Target: the phage tail tube protein from Enterobacterales, with sequence MSGNKHQGTATIRVNGQEYATLEGATFSPSGFEREVVKGAKVYGYREKPREATLDCKFPAGGEGSPAADEINTWTAVTIEFVADTGEVHMMTKAWSSEPASLDGGGDISAKFASATSTRVQ

Starting antibody Fv, its heavy chain (HC) and light chain (LC) each numbered sequentially: VH: QVQLVQSGAEVKKPGSSVKVSCKASGYTFDGYTISWVRQAPGQGLEYLGYIWMYYGRANYNDKFKGRVTITADKSTSTAYMELSSLRSEDTAVYYCAREDNLDPDGLLDVWGQGTMVTVSS VL: DVVMTQSPLSLPVTLGQPASISCRSSQSLTTRYGVNFLYWFQQRPGQSPRRLIYKASNRDSGVPDRFSGSGSGTDFTLKISRVEAEDVGVYYCMQYLYSPETFGQGTKLEIK

In silico complex, binder last:
Amino acid sequence: MSGNKHQGTATIRVNGQEYATLEGATFSPSGFEREVVKGAKVYGYREKPREATLDCKFPAGGEGSPAADEINTWTAVTIEFVADTGEVHMMTKAWSSEPASLDGGGDISAKFASATSTRVQ
Amino acid sequence: QVQLVQSGAEVKKPGSSVKVSCKASGYTFDGYTISWVRQAPGQGLEYLGYIWMYYGRANYNDKFKGRVTITADKSTSTAYMELSSLRSEDTAVYYCAREDNLDPDGLLDVWGQGTMVTVSS
Amino acid sequence: DVVMTQSPLSLPVTLGQPASISCRSSQSLTTRYGVNFLYWFQQRPGQSPRRLIYKASNRDSGVPDRFSGSGSGTDFTLKISRVEAEDVGVYYCMQYLYSPETFGQGTKLEIK
């Protein structure tokens, strides 16, 4: 559900390559949201799925970093996120969810989403 | 408990299209992914693509991109795979299979019965 | 695409004897944290594929304990400790670490 953000690093696998993010990536696991079912009163709730998300950065111009326009083509990547606490989470069939961009510090900012995430450690 | 039931066999002419359906039953929750896999007679399995049922987001094996379209009807819990510009090489049994987004180990754990598509002149 | 190579492609076995099927991938399927993205499927004659083993070594519910999976990196093995008549069919390995998902060529198990 809401509010369970984790900080850490991620490895992104696509097209036979691995890309490591900078530290400080933020991950929100998949889960459910509860939708309130309303009329004149609140009658209860129902559940809808919530996608997993990753906000991360790569160093620009590095041999081991993807280009921003390359990231924008990624529609099915495998992400392994390691929280600073040591937990390991996987996002499978993840996609670039917002256009990647260079920031003022020369890093590439990227965002990913997936239908599911699973904790594997 | 979840069951995937596919539409019946089809005989098609080269150059036409086929649309195969895959209806999920058992639960009403839409937090799963339907993948499509085909098997030519006497051959192995070949992955086509998938769809996240709740959001209608599809992704395709690049080999079939441009000829395959995968869609979902959330109201009937049915996924569809349409393959266009059919050739004799497309003769195969087409399977749907699911990934349960709620189960970290739910990858391709339930399969439909298969739909034979025969492309003959 | 990750190439999955199975060996043998044809496996005649005497009832009650062990069987072993090898699967080799062109890239490692093991993450830094030891997660293996390797899966085994059984397809009995005339039937849909059925998942047997997930994440290299975990049996699905309802799969007999005579089936076991092992391996890591690029080399994985499916073993049947004592082959029974119902085990006839084609066995496939599949990787899920890299898109697109790819399957081995299949190993046809027969009773001789």
């Amino acid at each position: 559900m809401s509010g369970n953000k984790h900080q850490g690093t991620a490895t992104i696998r696509v097209n036979g390559q691995e890309y490591a993010t900078l530290e400080g990536a933020t991950f929100s696991p998949s889960g459910f949201e509860r939708e309130v079912v309303k009329g004149a009163k609140v009658y209860g709730y129902r559940e809808k799925p919530r996608e997993a998300t990753l906000d991360c950065k790569f160093p620009a111009g590095g041999e081991g970093s993807p280009a921003a326009d390359e990231i924008n083509t990624w529609t099915a990547v495998t992400i392994e996120f390691v929280a600073d606490t040591g937990e390991v989470h996987m996002m499978t069939k993840a996609w670039s969810s917002e256009p990647a961009s260079l920031d003022g510090g020369g890093d590439i900012s990227a965002k990913f989403a997936s239908a599911t995430s699973t904790r594997v450690q | 408990q979840v069951q995937l039931v596919q539409s019946g066999a089809e005989v098609k002419k080269p150059g036409s299209s086929v649309k195969v359906s895959c209806k999920a039953s058992g639960y009403t929750f839409d937090g799963y992914t339907i993948s499509w896999v085909r098997q030519a007679p006497g051959q192995g399995l070949e992955y086509l693509g998938y769809i996240w049922m709740y959001y209608g987001r599809a992704n395709y094996n690049d080999k079939f991109k441009g000829r395959v379209t995968i869609t979902a009807d959330k109201s009937t819990s049915t996924a569809y795979m349409e393959l266009s510009s059919l050739r004799s090489e497309d003769t195969a049994v087409y399977y749907c299979a699911r990934e349960d987004n709620l189960d970290p180990d739910g990858l391709l754990d339930v399969w439909g019965q298969g739909t034979m598509v025969t492309v003959s002149s | 695409d990750v190439v999955m190579t199975q060996s043998p492609l044809s496996l005649p076995v005497t009832l009650g004897q062990p069987a072993s099927i090898s699967c080799r991938s062109s890239q490692s399927l093991t993450t830094r944290y030891g997660v293996n993205f390797l899966y085994w499927f059984q397809q009995r004659p005339g039937q849909s594929p059925r998942r047997l083993i997930y994440k290299a070594s975990n049996r699905d519910s309802g799969v007999p304990d005579r089936f076991s999976g092992s391996g890591s990196g690029t080399d994985f093995t499916l073993k049947i400790s004592r082959v029974e008549a119902e085990d006839v069919g084609v066995y496939y390995c599949m990787q899920y670490l890299y898109s697109p998902e790819t399957f081995g060529q299949g190993t046809k198990l027969e009773i001789k």

Every structure and outcome here is a model's prediction rather than an experimental result.

## Design 1

Does the variant with HC N59E and LC L97F bind the target more tightly than the starting sequence?

Result: No, predicted binding is essentially unchanged. In CDR-H2, HC Glu59 still packs against target Thr75 and hydrogen-bonds to it, but lacks the asparagine's bond to its backbone. In CDR-L3, LC Phe97 keeps a backbone hydrogen bond to target Thr78, while its packing shifts from Arg13 to Asn15 and Thr78. The starting design remains the parent sequence.

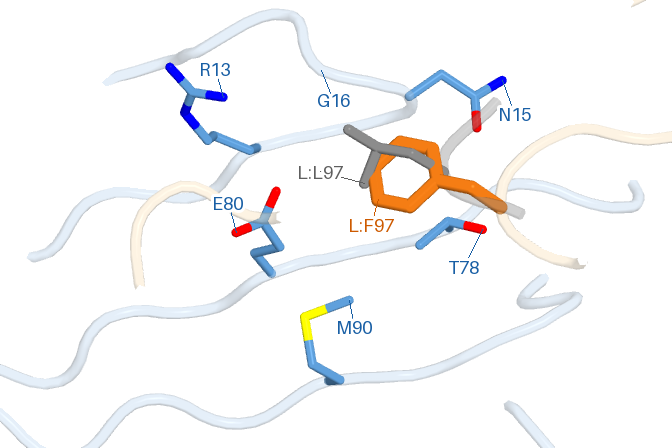
LC L97F near target Arg13, Asn15 and Thr78, with the old side chain gray, the new one orange and target residues blue. Each close-up shows one of several predicted models, with close polar atoms joined by dashes; some don't hold up in repeat predictions, and the text doesn't count them.

## Design 2

Do HC N59I and LC Y98H improve affinity for the target?

Result: No, predicted affinity drops, and the parent sequence stays. HC Asn59 hydrogen-bonds to target Thr75, and LC Tyr98, in CDR-L3, rests against target Arg13 and Gly16. Neither replacement can be placed reliably. An isoleucine side chain cannot hydrogen-bond, which may contribute.

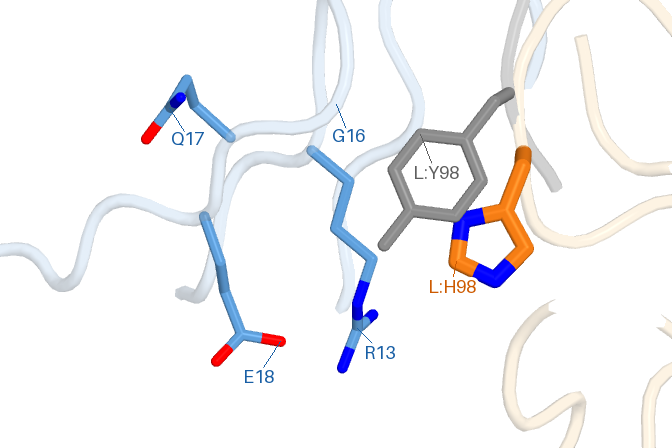
LC Y98H beside target Arg13, Gly16, Gln17 and Glu18.

## Design 3

Which direction does binding move with HC Y50T and LC Y98R?

Result: Downward, in the prediction, so neither is kept. The new geometry is uncertain. Threonine may be too short to replace HC Tyr50 of CDR-H2, which lies against target Lys93 and bonds to its backbone, while LC Arg98 could bring positive charge close to target Arg13.

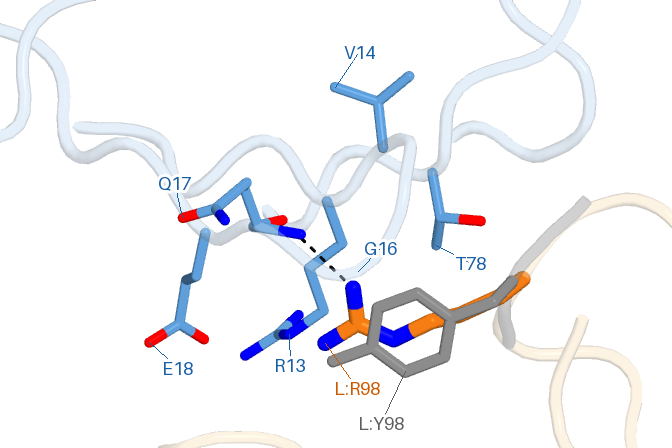
LC Y98R with target Arg13, Val14 and Gly16.

## Design 4

Would the HC F29D variant outcompete the parent sequence for the target?

Result: Plausibly not; they are modelled as evenly matched. HC Phe29, in CDR-H1, leans on target Phe32 and Pro49, whereas aspartate finds no lasting partner. That aromatic packing therefore seems to contribute little. The parent sequence is retained.

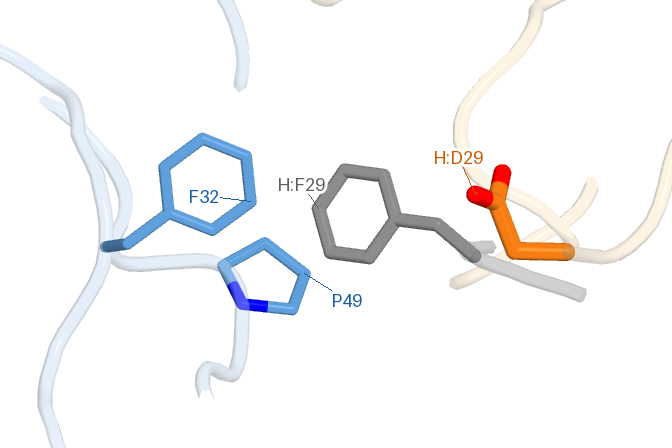
HC F29D near target Phe32 and Pro49.

## Design 5

Does LC Y96F bring about stronger binding?

Result: No; computed binding matches the parent sequence, which stays. Without its hydroxyl, this CDR-L3 ring still meets target Thr92 but no longer Lys93, and HC Glu99 gains a hydrogen bond to target Thr116. The hydroxyl appears dispensable.

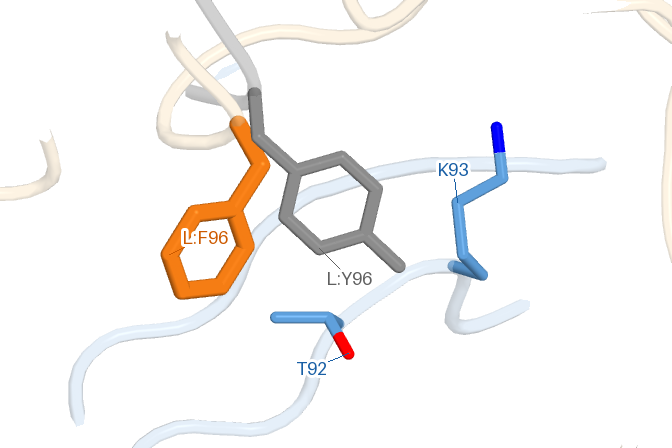
LC Y96F beside target Thr92 and Lys93.

## Design 6

How do HC W52K and LC V35W rate as modifications to binding?

Result: Very harmful, the prediction suggests, and both are discarded. HC Trp52, in CDR-H2, covers target Glu51, Trp95, Ser114 and Ala115, while LC Val35, in CDR-L1, meets target Val120. The new side chains have no dependable placement. A charge beside target Trp95 or crowding at Val120 could each be responsible.

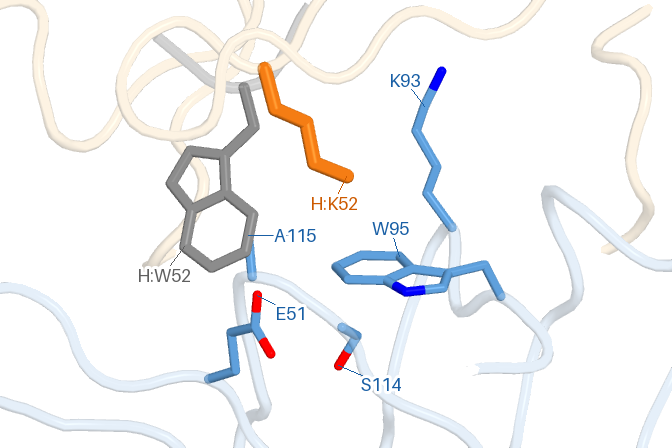
HC W52K among target Glu51, Lys93, Trp95 and Ala115.

## Design 7

Does the variant with HC F29D and HC L102R bind more tightly than the parent sequence?

Result: Yes, it is predicted to bind more tightly, and it becomes the parent sequence. In CDR-H3, HC Arg102 preserves the leucine's packing against target Phe32 and adds a salt bridge to Glu47, both strand residues. HC Asp29 gives up the phenylalanine's packing and sits near that same negative glutamate. Since F29D alone is neutral, the gain probably comes from arginine, whose long hydrocarbon stem and charged tip suit the two partners.

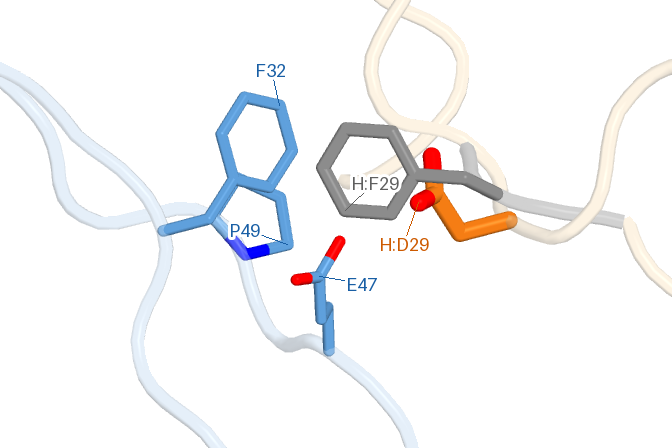
HC F29D with target Phe32, Glu47 and Pro49.

## Design 8

Is affinity improved by HC Y54N and HC R102V?

Result: No, predicted affinity drops sharply, and neither is adopted. HC Tyr54, in CDR-H2, lies along target Lys48 and Pro49, and HC Arg102 engages target Phe32 and Glu47. Neither shorter replacement holds a contact. Releasing both patches probably explains the size of the drop, though their shares cannot be separated.

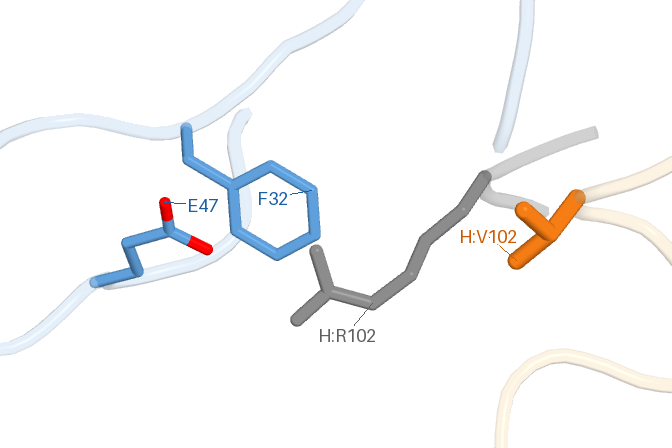
HC R102V near target Phe32 and Glu47.

## Design 9

Which way does binding move with HC W52I and LC S99A?

Result: Upward, by a large predicted margin, and both join the parent sequence. HC Trp52 touches target Pro49, Glu51, Trp95 and Ala115; isoleucine keeps only Trp95. However, HC Tyr55 now settles against target Trp95 and Ala115 and bonds to the Glu51 backbone, suggesting that the smaller hydrophobic residue makes room for it. In CDR-L3, LC Ala99 only grazes target Ala76, where serine packed. Neither mutation is tested alone, so the credit stays with the pair.

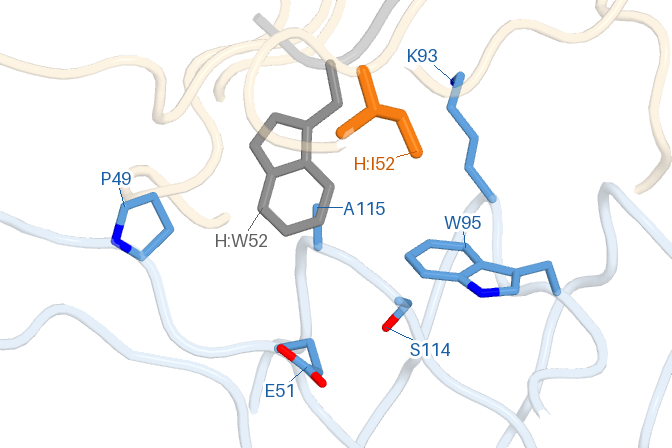
HC W52I among target Pro49, Glu51, Trp95 and Ala115.

## Design 10

Would a variant with HC D29F and HC R102L outcompete the parent sequence?

Result: No, it is expected to lose, and the parent sequence stands. HC Phe29 removes the negative charge near target Glu47 but finds no stable contact. HC Leu102 still reaches target Phe32, yet cannot form the salt bridge to Glu47, which is the likely cost.

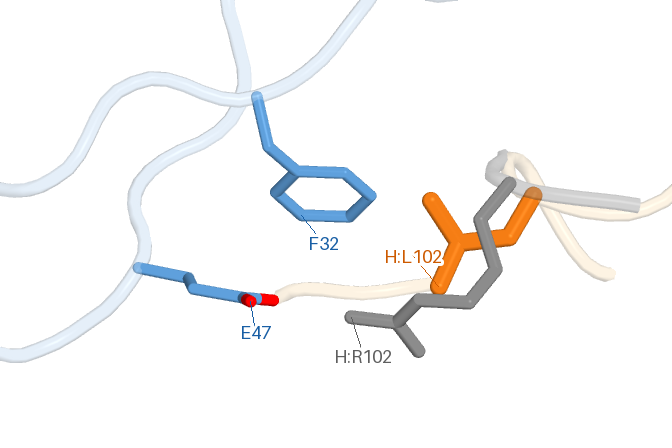
HC R102L beside target Phe32 and Glu47.

## Design 11

Does HC T28G produce stronger binding?

Result: No; modelled binding matches the parent sequence, and the mutation is left out. HC Thr28, in CDR-H1, only brushes target Arg46, so glycine apparently sacrifices little by losing that touch.

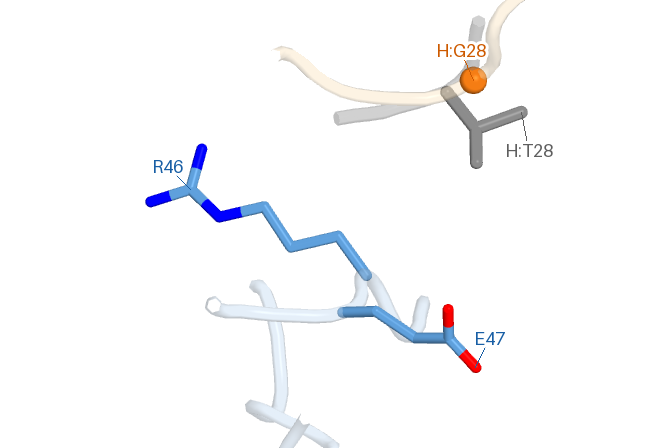
HC T28G near target Arg46 and Glu47.

## Design 12

How should HC D29Y and LC T31W be rated?

Result: Strongly harmful to predicted binding, so both are dropped. HC Tyr29 removes the like charge near target Glu47 and makes only glancing contact. In CDR-L1, LC Trp31 keeps the threonine's hydrogen bond to target Glu80 but trades packing on Arg13 for Met90. LC Leu97 loses target Arg13, and LC Tyr98 loses target Gly16. The bulky indole may unsettle CDR-L3, outweighing gains such as a salt bridge from LC Arg32 to target Glu80, although the HC mutation could contribute.

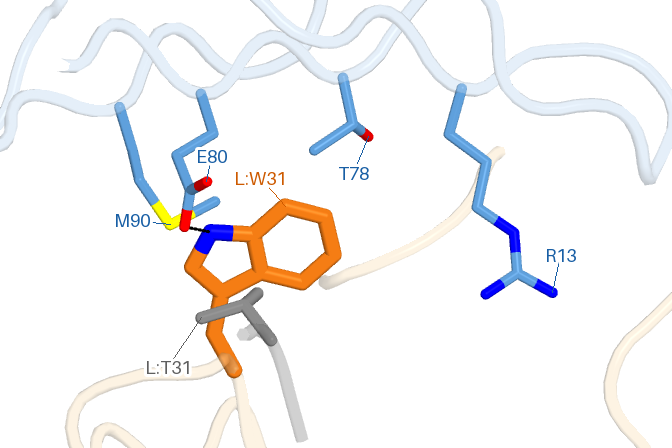
LC T31W with target Arg13, Thr78, Glu80 and Met90.

## Design 13

Does the HC A58T variant bind more tightly than the parent sequence?

Result: Yes, computed binding is tighter, and the mutation is carried forward. At this CDR-H2 position, alanine has no persistent contact and threonine just skims target Thr75. Elsewhere, HC Asn59 gains packing against target Ala76, and LC Tyr98 against target Val14. Direct contact explains little here; the branched side chain may adjust how the loop sits.

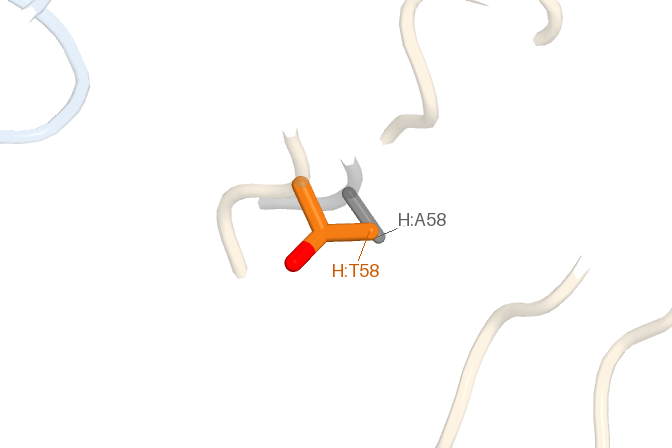
HC A58T, with no target residue close enough to be drawn.

## Design 14

Do LC K55L and LC Y98N improve affinity?

Result: No, predicted affinity falls, and neither is kept. LC Lys55, in CDR-L2, has only faint contact with target Thr118 and Val120, and leucine loses it. LC Tyr98 spreads across target Arg13, Val14 and Gly16, whereas asparagine scarcely reaches Arg13. LC Phe37 and LC Leu97 also stop packing against target Thr78. Losing the broad ring is a plausible cause, though it is not isolated.

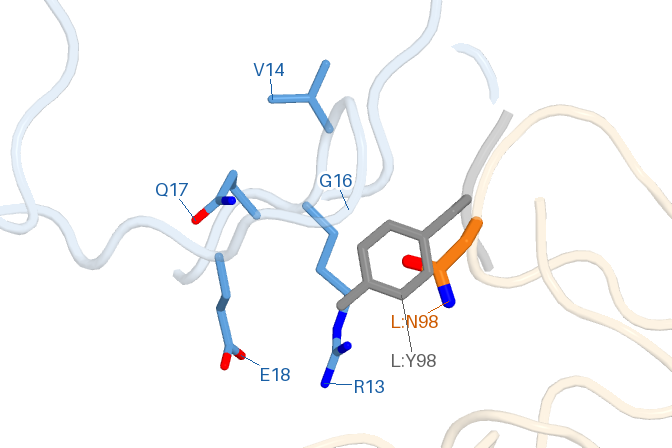
LC Y98N beside target Arg13, Val14 and Gly16.

## Design 15

In which direction does LC R32K move binding?

Result: Nowhere; the prediction stays flat, and the parent sequence is unchanged. Both positive side chains at this CDR-L1 position hover at the edge of target Arg13 and Glu80. HC Asn101 loses a hydrogen bond to target Thr116 without evident cost.

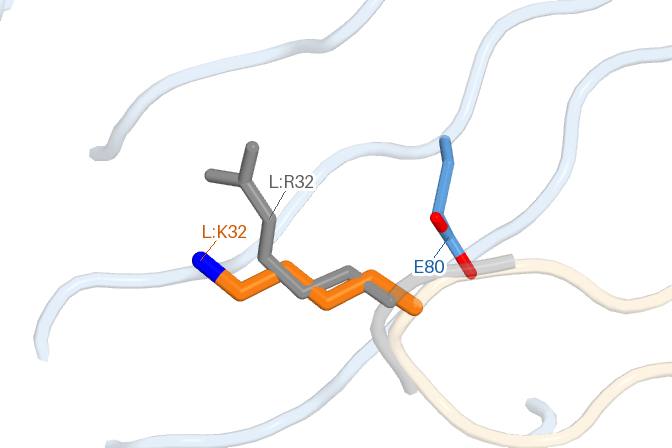
LC R32K near target Glu80.

## Design 16

Would a variant with HC Y55H and LC L97F outcompete the parent sequence?

Result: No, it is predicted to lose, and it is set aside. In CDR-H2, HC His55 still meets target Trp95 and hydrogen-bonds to Glu51, but lacks the tyrosine's backbone bond and its packing on Glu51 and Ala115. HC Tyr50 and HC Asn59 also lose target Ala76. LC Phe97 keeps the leucine's contacts with target Arg13 and Thr78 and was tolerated in Design 1, so the smaller HC ring is the likelier, though unproven, cause.

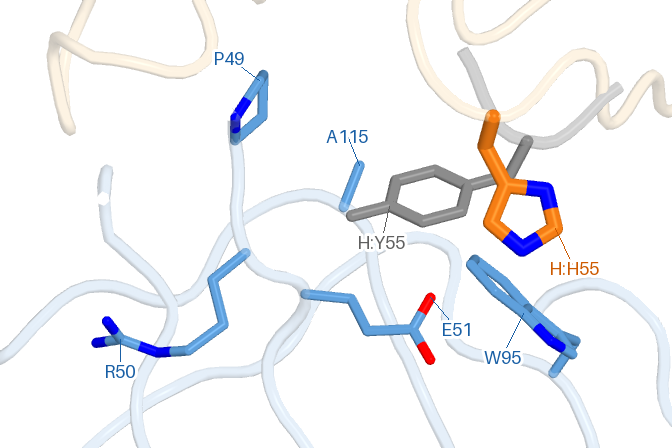
HC Y55H among target Glu51, Trp95 and Ala115.

## Design 17

Does HC R102N bring about stronger binding?

Result: No, modelled binding weakens, so arginine stays. HC Asn102 still packs against target Phe32 but has no salt bridge to Glu47. As a single mutation, this is the clearest sign that the charge pair matters.

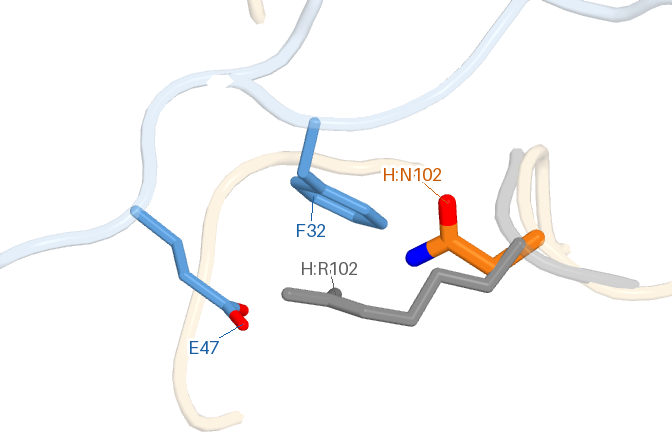
HC R102N with target Phe32 and Glu47.

## The final sequence

The best overall is Design 13, predicted to bind far better than the start. It carries HC F29D, W52I, A58T and L102R, together with LC S99A.

Final sequence: VH: QVQLVQSGAEVKKPGSSVKVSCKASGYTDDGYTISWVRQAPGQGLEYLGYIIMYYGRTNYNDKFKGRVTITADKSTSTAYMELSSLRSEDTAVYYCAREDNRDPDGLLDVWGQGTMVTVSS VL: DVVMTQSPLSLPVTLGQPASISCRSSQSLTTRYGVNFLYWFQQRPGQSPRRLIYKASNRDSGVPDRFSGSGSGTDFTLKISRVEAEDVGVYYCMQYLYAPETFGQGTKLEIK

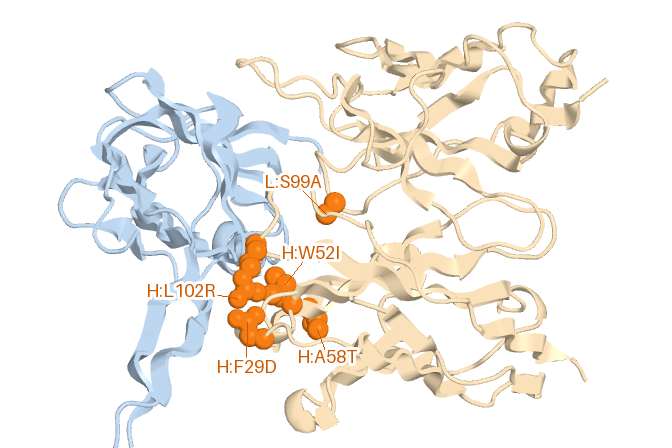
The whole final complex, with the target pale blue, the binder pale orange and side chains that differ from the start as orange spheres.

## What this target wants

The predictions most clearly favor a long, positive side chain at HC 102, lying against target Phe32 and pairing with Glu47. In CDR-H2 they favor a compact hydrophobic residue at HC 52 (tested together with LC Ala99), tyrosine at HC 55 over target Glu51, Trp95 and Ala115, and threonine at HC 58.

On the light chain, the favored designs keep a small polar residue at LC 31 beside target Glu80, valine at LC 35 against target Val120, and tyrosine at LC 98 across target Arg13, Val14 and Gly16. These preferences, like those for HC Tyr50, Tyr54 and Tyr55, rest on paired mutations. HC Glu99 and LC Glu101 form salt bridges with target Lys93 in both the starting and final models, but are never varied.

The predictions argue against removing the charge at HC 102, replacing those four tyrosines, placing lysine at HC 52, or putting tryptophan at LC 31 or LC 35. They are largely indifferent to HC T28G, HC F29D, LC R32K and LC Y96F.